The target is an HTH cro/C1-type domain-containing protein.

Target sequence: MAKMKIKIDNNIRRLRFDHNEMTQQALAKKVGASRQTINNVESGKYYPSLELAFLIAEALGSNIEEVFTHEKDKVEQ

Starting antibody Fv, numbered sequentially along each chain: VH: QVQLVQSGAEVKKPGSSVKVSCKASGYTFTSHLMSWVRQAPGQGLEWIGGIDPATGRANYNAKFQGRVTITVDKSTTTAYMELSSLRSEDTAVYFCARRYKVGDMRLMDVWGQGTTVTVSS VL: DIQMTQSPSSLSASVGDRVTITCKASQSIDDYLAWYQQKPGKAPKFLIYAASILASGVPDRFSGSGSGTDFTLTISSLQPEDFATYFCQQLWIGPFTFGQGTKLEIK

The predicted pose of the binder on its target:
């Protein structure tokens, strides 16, 4: 069933930039993924598993909804 | 050809402010970050901060937090660095440098010519 | 902040010499290290990124090595145009700090 489909955006690059510019490599190591996986998630080529999404949010010191969004009203800047 | 052209030399009194400009050309302005670095006479290089022109968000070396503001004007492809409450120890050459932002490639590959700021009473 | 310590602070050498400059980080930066060359009155010129990858147009007498905390820039056969000041920079986490510099002078 693919009747209900949403586009998921993310704030990973912004959160890394705002938090001392953590590298994709450092984030990847923290969550047990490859740097290429983190790059693909950040660029929107790949949606992470729920587990990976929570690990990314934890590594960025953020709530999962701060990291991953699908609502335009969360874009204030 | 990628170029960063900075504004001219400035002589300032202590307590005043200076705003240095950096005009970018030869590339898509929002495809890279812009960084600011200074060098006091006979001294090493010091990273001041940077900005993402696509979002307008800046980050700063904590040493300068509260005295420095980095901005961009996308319509003129120009970055600005303003330093306030100037002291004699702020006398330096101020450089802009573009920096890669895609992935983890972070090198500062193109530099402006530098802007000499002299702070004297 | 990550401190970058270069040694030596200055070095005298002759054309044709092999020269080694070191850079030590206060904590691991993997290979996120760049080297720059700066001549008087000029902006720095980037030479090496990712500790060991030469920038386009940089002569192959320049090489870089290291990972973690200890890094080396080597010039295998010094040329007259290589007399300059050399800086390392860590690019692992902000603030992106530079080493103090190494001035390479003609003997």
């Amino acid at each position: 069933m693919a009747k209900m489909k949403i586009k998921i955006d993310n704030n990973i690059r912004r959160l890394r930039f705002d938090h001392n510019e953590m590298t994709q490599q450092a984030l990847a190591k923290k969550v047990g993924a490859s740097r290429q996986t983190i790059n693909n998630v950040e660029s929107g080529k790949y949606y992470p598993s729920l587990e990976l999404a929570f690990l990314i949010a934890e590594a960025l010191g953020s709530n999962i909804e701060e990291v991953f969004t699908h609502e335009k009203d969360k874009v204030e800047q | 050809q990628v170029q960063l052209v900075q504004s001219g030399a400035e002589v300032k009194k202590p307590g005043s402010s200076v705003k240095v400009s950096c005009k970018a050309s030869g590339y898509t302005f929002t495809s890279h970050l812009m960084s600011w670095v200074r060098q006091a006479p006979g001294q090493g290089l010091e990273w001041i901060g940077g900005i993402d022109p696509a979002t307008g968000r800046a980050n700063y070396n904590a040493k300068f937090q509260g005295r420095v503001t980095i901005t961009v004007d996308k319509s003129t492809t120009t970055a600005y660095m303003e330093l306030s409450s100037l002291r004699s120890e702020d006398t330096a050459v101020y450089f802009c440098a573009r920096r890669y932002k895609v992935g983890d490639m972070r090198l500062m590959d193109v530099w402006g010519q530098g802007t000499t700021v002299t702070v004297s009473s | 902040d990550i401190q970058m310590t270069q040694s030596p602070s200055s070095l005298s050498a002759s054309v044709g010499d092999r020269v080694t400059i070191t850079c030590k980080a206060s904590q691991s930066i993997d290979d996120y290290l760049a080297w720059y060359q700066q001549k008087p009155g000029k902006a720095p010129k980037f030479l090496i990124y990712a500790a060991s990858i030469l920038a386009s147009g940089v002569p192959d007498r320049f090489s870089g090595s290291g990972s973690g905390t200890d890094f080396t820039l080597t010039i295998s056969s010094l040329q007259p145009e290589d007399f300059a000041t050399y800086f390392c920079q860590q690019l692992w986490i902000g603030p992106f700090t530079f080493g103090q510099g190494t001035k390479l002078e003609i003997k």

All structures and binding outcomes here are computed predictions, not measurements.

## Design 1: heavy-chain A58V

Compared with the starting design, the predicted outcome for heavy-chain A58V is a wash. This CDR-H2 position only grazes target F17, whether it holds alanine or valine, so the extra bulk probably has little to bury. Neighboring heavy-chain R57 picks up packing against target D18, to no evident benefit. The starting design remains the current lead.

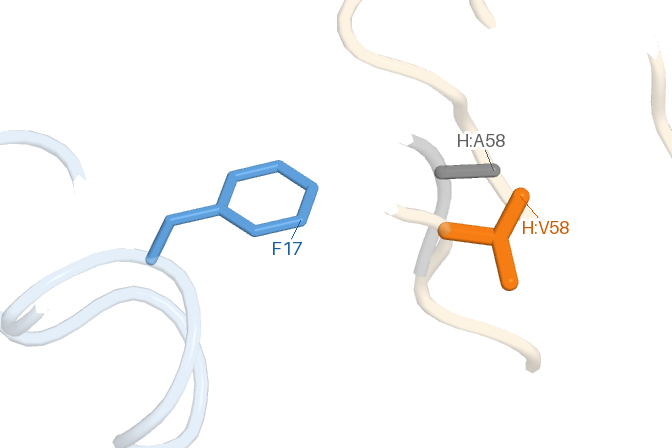
Heavy-chain A58V beside target F17, with the old side chain in gray, the new one in orange and the target in blue. Throughout, dashed lines are the polar contacts of just the one model drawn; the description keeps to bonds found in a majority of the models.

## Design 2: light-chain G94R

Should the binder carry light-chain G94R, its affinity is expected to fall sharply. This CDR-L3 glycine makes a backbone-to-backbone hydrogen bond with target N20. The arginine variant cannot be placed reliably on the target, so its contacts are unknown, but such a close approach may require glycine's small size or flexibility. Glycine stays.

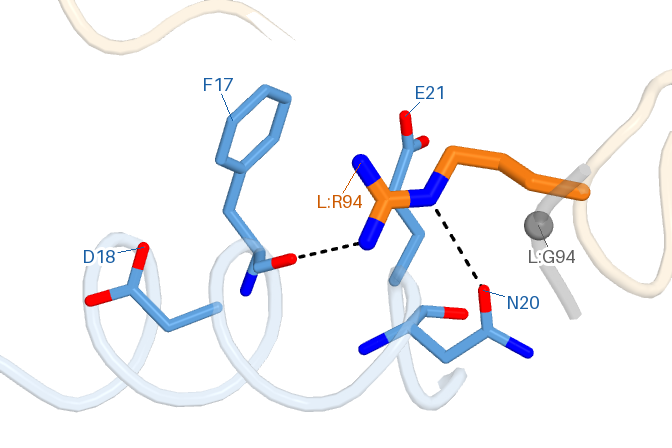
Light-chain G94R with target F17, D18, N20 and E21.

## Design 3: heavy-chain N59W + light-chain F96K

Heavy-chain N59W + light-chain F96K compromises predicted affinity. Tryptophan keeps asparagine's packing against target F17 and E21 and its hydrogen bond to E21, but loses the bond to the F17 backbone. Lysine rests against target E21 as phenylalanine does, adding hydrogen bonds to the N20 and E21 backbone.

The binder also shifts: heavy-chain D52 gains a salt bridge with target R13, while heavy-chain R57 comes off target F17. The new polar contacts apparently do not repay the disruption, and the pair is dropped.

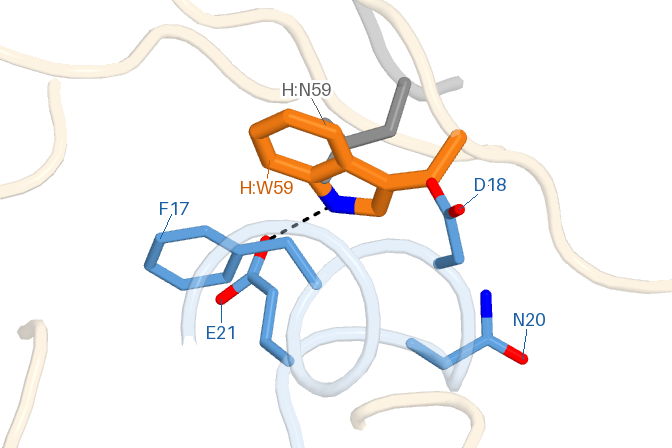
Heavy-chain N59W with target F17, D18, N20 and E21.

## Design 4: heavy-chain N59E + light-chain F96Y

In the presence of heavy-chain N59E + light-chain F96Y, modelled binding appears greatly diminished. Both original residues touch target E21, and no trustworthy complex emerges once they are replaced. A glutamate beside E21 would plausibly be repelled, although tyrosine's added hydroxyl could also contribute. Neither is kept.

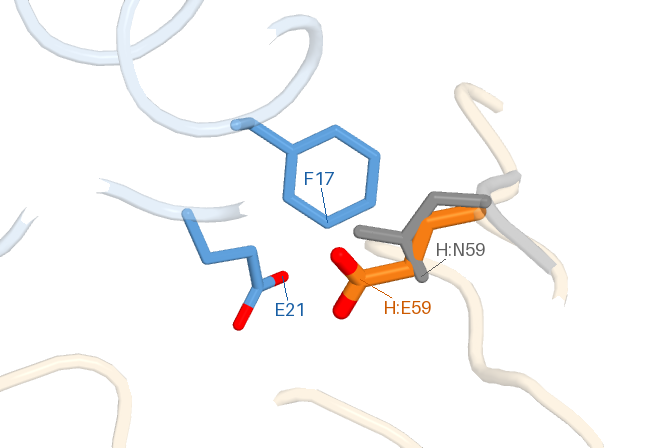
Heavy-chain N59E, overlaid on the earlier design's pose, with target F17 and E21.

## Design 5: heavy-chain D104S

As far as predicted binding goes, heavy-chain D104S is detrimental. The CDR-H3 aspartate lies against target T23 and Q24 and hydrogen-bonds to the backbone of Q24 and Q25. A helix begins there, and its exposed amides should suit a carboxylate. The shorter, neutral serine holds no lasting contact, so aspartate stays.

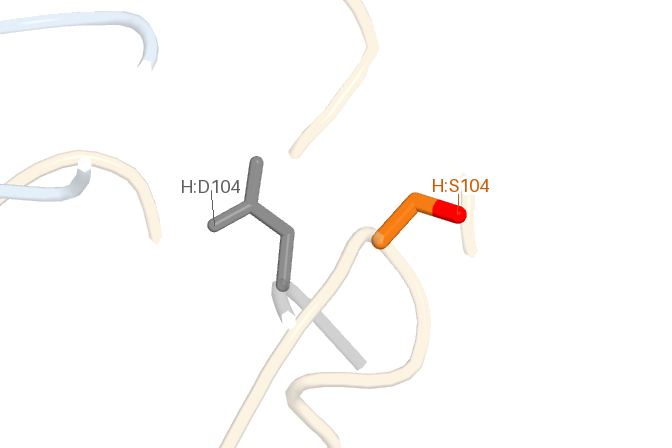
Heavy-chain D104S, with the old binder overlaid on the new pose and no target residue near enough to draw.

## Design 6: heavy-chain H32D + Y100K

Against the current lead, the computed outcome for heavy-chain H32D + Y100K is a gain. Neither position, in CDR-H1 and CDR-H3 respectively, consistently touches the target before or after, and heavy-chain R106 even loses its hydrogen bond to the target M22 backbone. The contacts do not explain the gain, and neither substitution can be credited alone. Both carry forward.

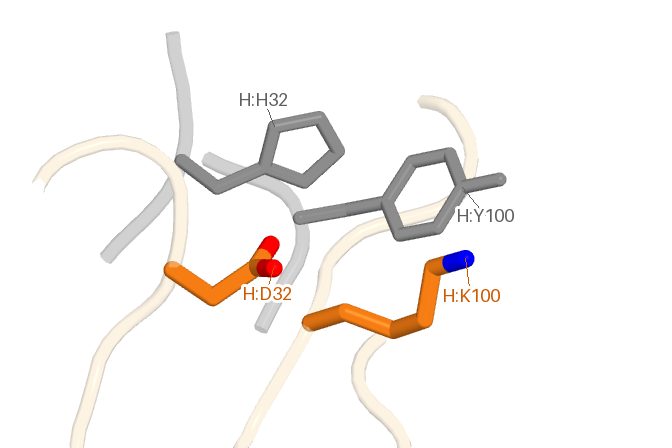
Heavy-chain H32D + Y100K, with no target residue near enough to draw.

## Design 7: light-chain I93L

Should the binder carry light-chain I93L, its affinity is predicted to hold steady. Isoleucine in CDR-L3 sits against target N20, and leucine keeps that contact while also reaching M22. The two similarly sized hydrophobic side chains seem to serve this loop equally well, and the current lead is unchanged.

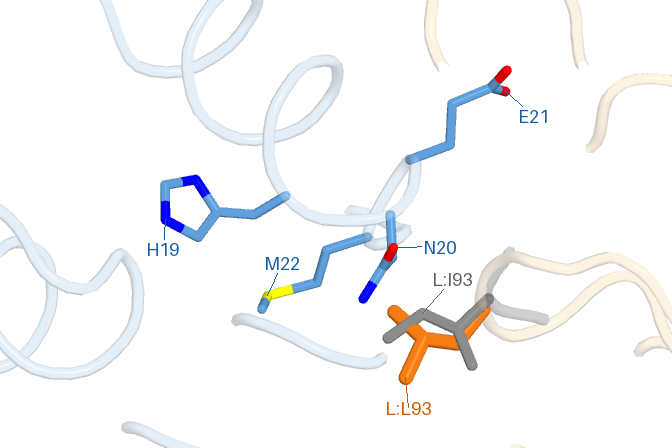
Light-chain I93L with target H19, N20, E21 and M22.

## Design 8: heavy-chain K101E

The heavy-chain K101E substitution weakens predicted affinity. The CDR-H3 lysine sits near target R13, another positive charge, but glutamate ends up near the negative E21 instead. Heavy-chain D104 also loses its packing against target T23. Reversing the charge seems to trade one repulsion for a costlier one, so lysine stays.

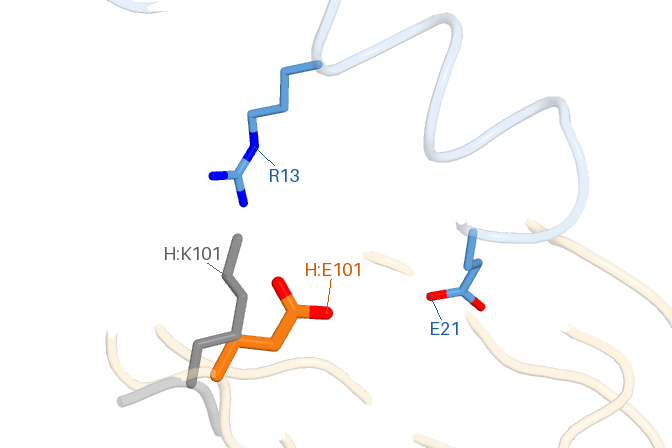
Heavy-chain K101E with target R13 and E21.

## Design 9: light-chain L91F + F96R

With light-chain L91F + F96R present, computed binding appears diminished. Position 91 only brushes target T23 with either side chain. Arginine at 96 retains the packing on target E21, adding a salt bridge to it and hydrogen bonds to the N20 and E21 backbone.

Meanwhile, heavy-chain R106 loses its own bond to that E21 backbone, and heavy-chain D104 comes off target T23. The new charge may compete with existing partners or be costly to bury, though its effect is not isolated. The pair is dropped.

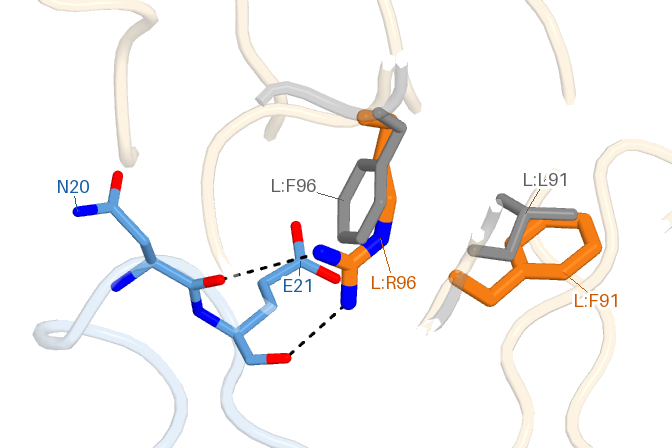
Light-chain L91F + F96R with target N20 and E21.

## Design 10: heavy-chain R99E

For predicted binding, heavy-chain R99E is severely detrimental. The CDR-H3 arginine forms a salt bridge with target E21, and glutamate puts a negative charge beside that same carboxylate. Turning attraction into repulsion is the likely cause, and arginine is retained.

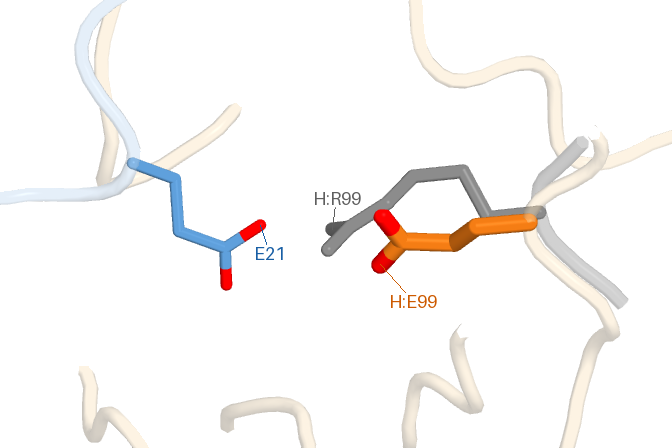
Heavy-chain R99E with target E21.

## Design 11: heavy-chain A58L + light-chain Y32N

Relative to the current lead, the predicted outcome for heavy-chain A58L + light-chain Y32N is a large loss. The alanine is at the fringe of target F17, whereas the CDR-L1 tyrosine covers target T23 and Q25. The variant has no dependable binding geometry. Losing the ring is a reasonable suspect, but leucine could also crowd the heavy-chain site. Neither carries forward.

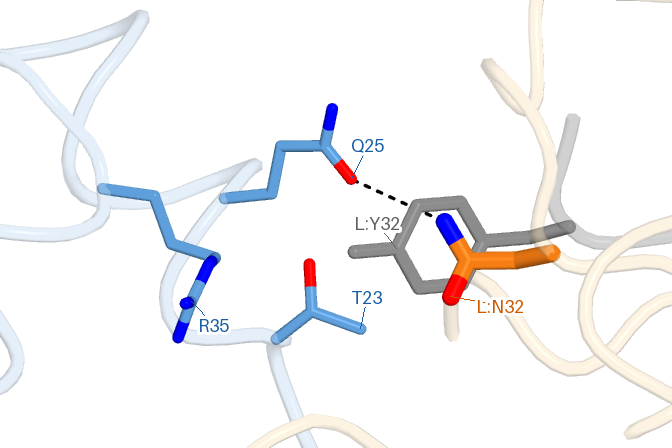
Light-chain Y32N with target T23, Q25 and R35.

## Design 12: heavy-chain D52N

Should the binder carry heavy-chain D52N, its affinity is expected to rise. Both CDR-H2 side chains lean on target F17, and a neutral amide may be easier to bury against that ring than a carboxylate. Elsewhere, the light-chain W92 backbone gains hydrogen bonds to target T23, while heavy-chain R106 moves away from the like charge of target R16 and loses its bond to the E21 backbone. The benefit could therefore be indirect. This becomes the current lead.

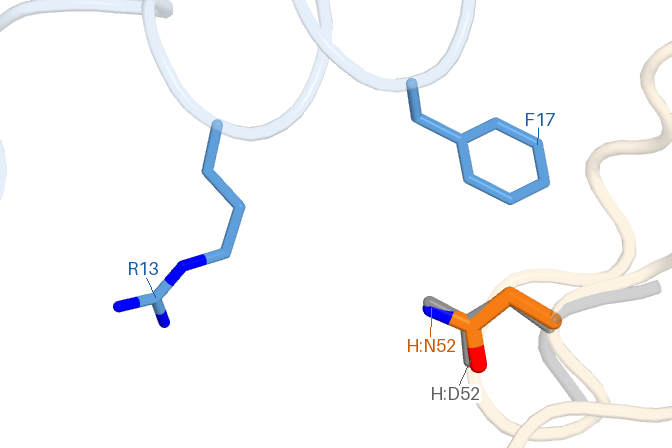
Heavy-chain D52N with target R13 and F17.

## Design 13: heavy-chain R99K

The heavy-chain R99K substitution spares predicted affinity. Lysine preserves the salt bridge with target E21. Taken with the glutamate result, this suggests that positive charge matters more here than arginine's particular shape. With nothing gained, the current lead keeps arginine.

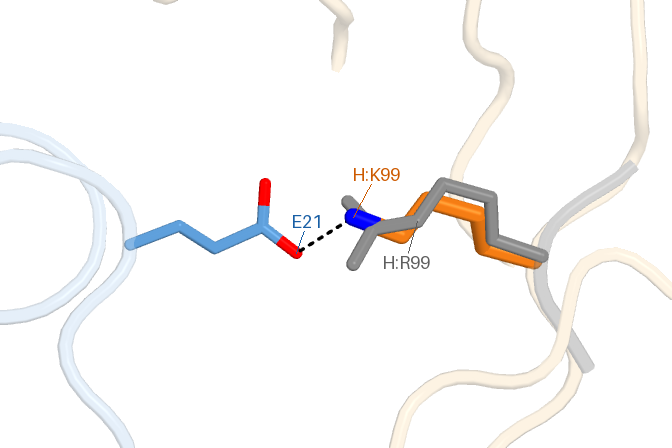
Heavy-chain R99K with target E21.

## Design 14: heavy-chain L33D + D104Q

In the presence of heavy-chain L33D + D104Q, modelled binding appears much weaker. In CDR-H1, leucine's hydrophobic contact with target F17 gives way to a negative charge near target E21. Glutamine at 104 abandons the backbone bonds to target Q24 and Q25 and lies against R35 instead. Either change could be costly, and both are discarded.

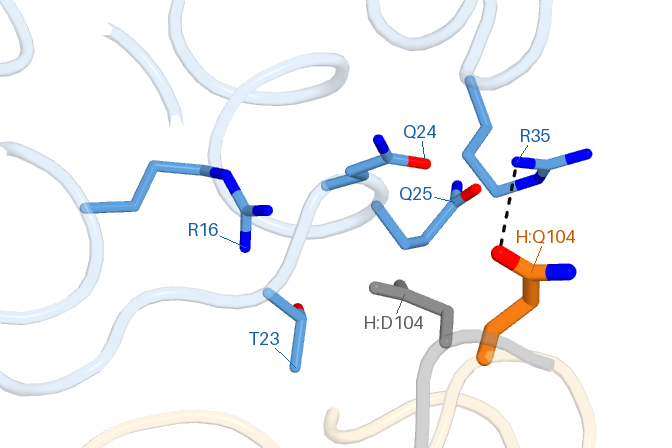
Heavy-chain D104Q with target R16, T23, Q24, Q25 and R35.

## Design 15: heavy-chain R57M + light-chain G94I

As far as computed binding goes, heavy-chain R57M + light-chain G94I is strongly detrimental. The CDR-H2 arginine lies along target R14 and F17 and forms a salt bridge with D18, which methionine cannot do. Isoleucine adds bulk where glycine meets the target N20 backbone. No convincing complex is available to check either explanation, and the current lead stands.

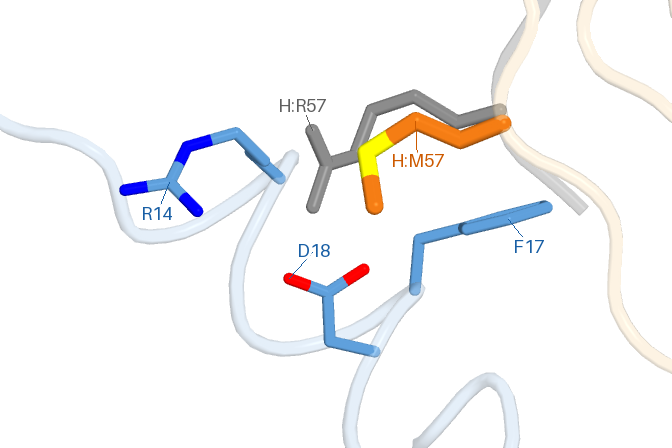
Heavy-chain R57M with target R14, F17 and D18.

## Design 16: heavy-chain N52D + R99K

Next to the current lead, the predicted outcome for heavy-chain N52D + R99K is a wash. Aspartate still touches target F17, and lysine still pairs with target E21. Undoing D52N carries no clear cost alongside this lysine, which the contacts do not explain, so the preference for asparagine may depend on context. The current lead is kept.

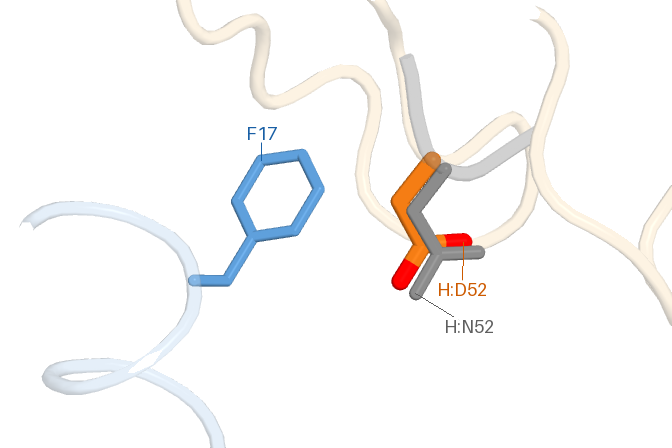
Heavy-chain N52D with target F17.

## Design 17: light-chain Y32L

Should the binder carry light-chain Y32L, its affinity is predicted to fall. Leucine contacts target T23 and Q25 just as tyrosine does, so the partners alone do not account for the loss. A broad, flat ring may cover this polar surface better than a branched side chain. Tyrosine stays.

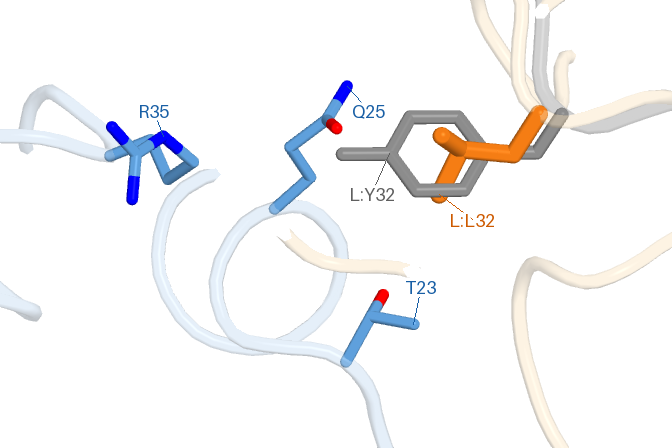
Light-chain Y32L with target T23, Q25 and R35.

## Design 18: light-chain W92L

The light-chain W92L substitution boosts predicted affinity. At this CDR-L3 position, leucine keeps the backbone hydrogen bonds to target T23 and the packing against Q25, A26 and K29. The unchanged contacts leave the cause open, though a smaller side chain may settle more easily against the helix. The substitution is kept.

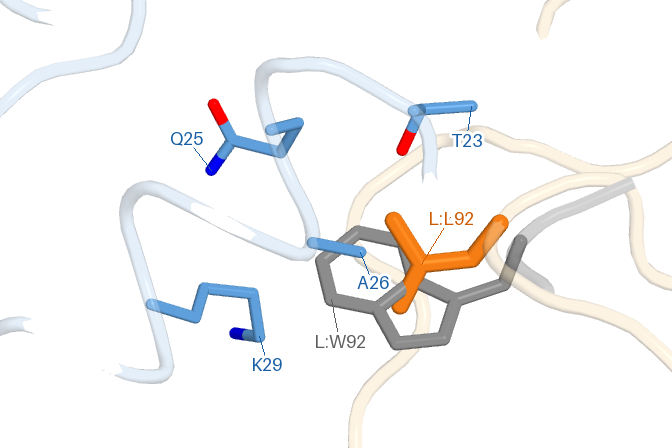
Light-chain W92L with target T23, Q25, A26 and K29.

## What the predictions favor

The best design overall combines heavy-chain H32D + D52N + Y100K with light-chain W92L. It is predicted to bind far better than the starting design, and its interface is modelled with confidence.

Final sequence: VH: QVQLVQSGAEVKKPGSSVKVSCKASGYTFTSDLMSWVRQAPGQGLEWIGGINPATGRANYNAKFQGRVTITVDKSTTTAYMELSSLRSEDTAVYFCARRKKVGDMRLMDVWGQGTTVTVSS VL: DIQMTQSPSSLSASVGDRVTITCKASQSIDDYLAWYQQKPGKAPKFLIYAASILASGVPDRFSGSGSGTDFTLTISSLQPEDFATYFCQQLLIGPFTFGQGTKLEIK

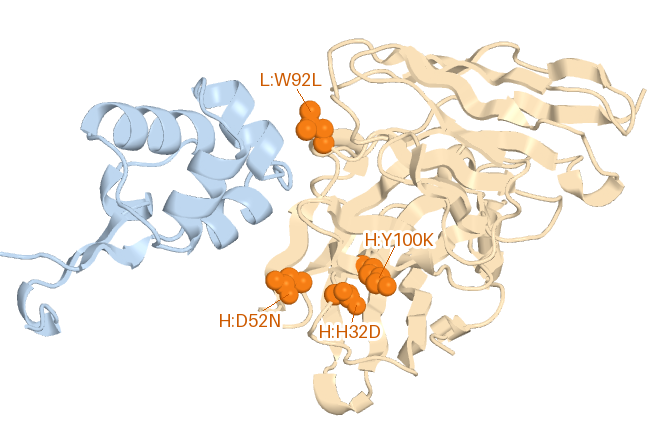
The final complex, with the target in pale blue, the binder in pale orange and side chains that differ from the start as orange spheres.

Around target F17, the predictions favor hydrophobic heavy-chain L33 and the neutral amides of N59 and, less firmly, N52, with heavy-chain R57 reaching target D18. Target E21 is best served by arginine or lysine at heavy-chain 99, a hydrogen bond from heavy-chain N59 and packing from light-chain F96. At the start of the target's Q24 helix, the favored partner is aspartate at heavy-chain 104.

On the light chain, the predictions favor tyrosine at 32, leucine at 92, isoleucine or leucine at 93 and glycine at 94, with D30 paired to target K29. They disfavor acidic side chains near target E21, bulk at light-chain 94 and loss of the light-chain Y32 ring. Designs with a positive charge at light-chain 96 also fare worse despite added hydrogen bonds, so phenylalanine is the safer choice there, although that position is only ever changed alongside another.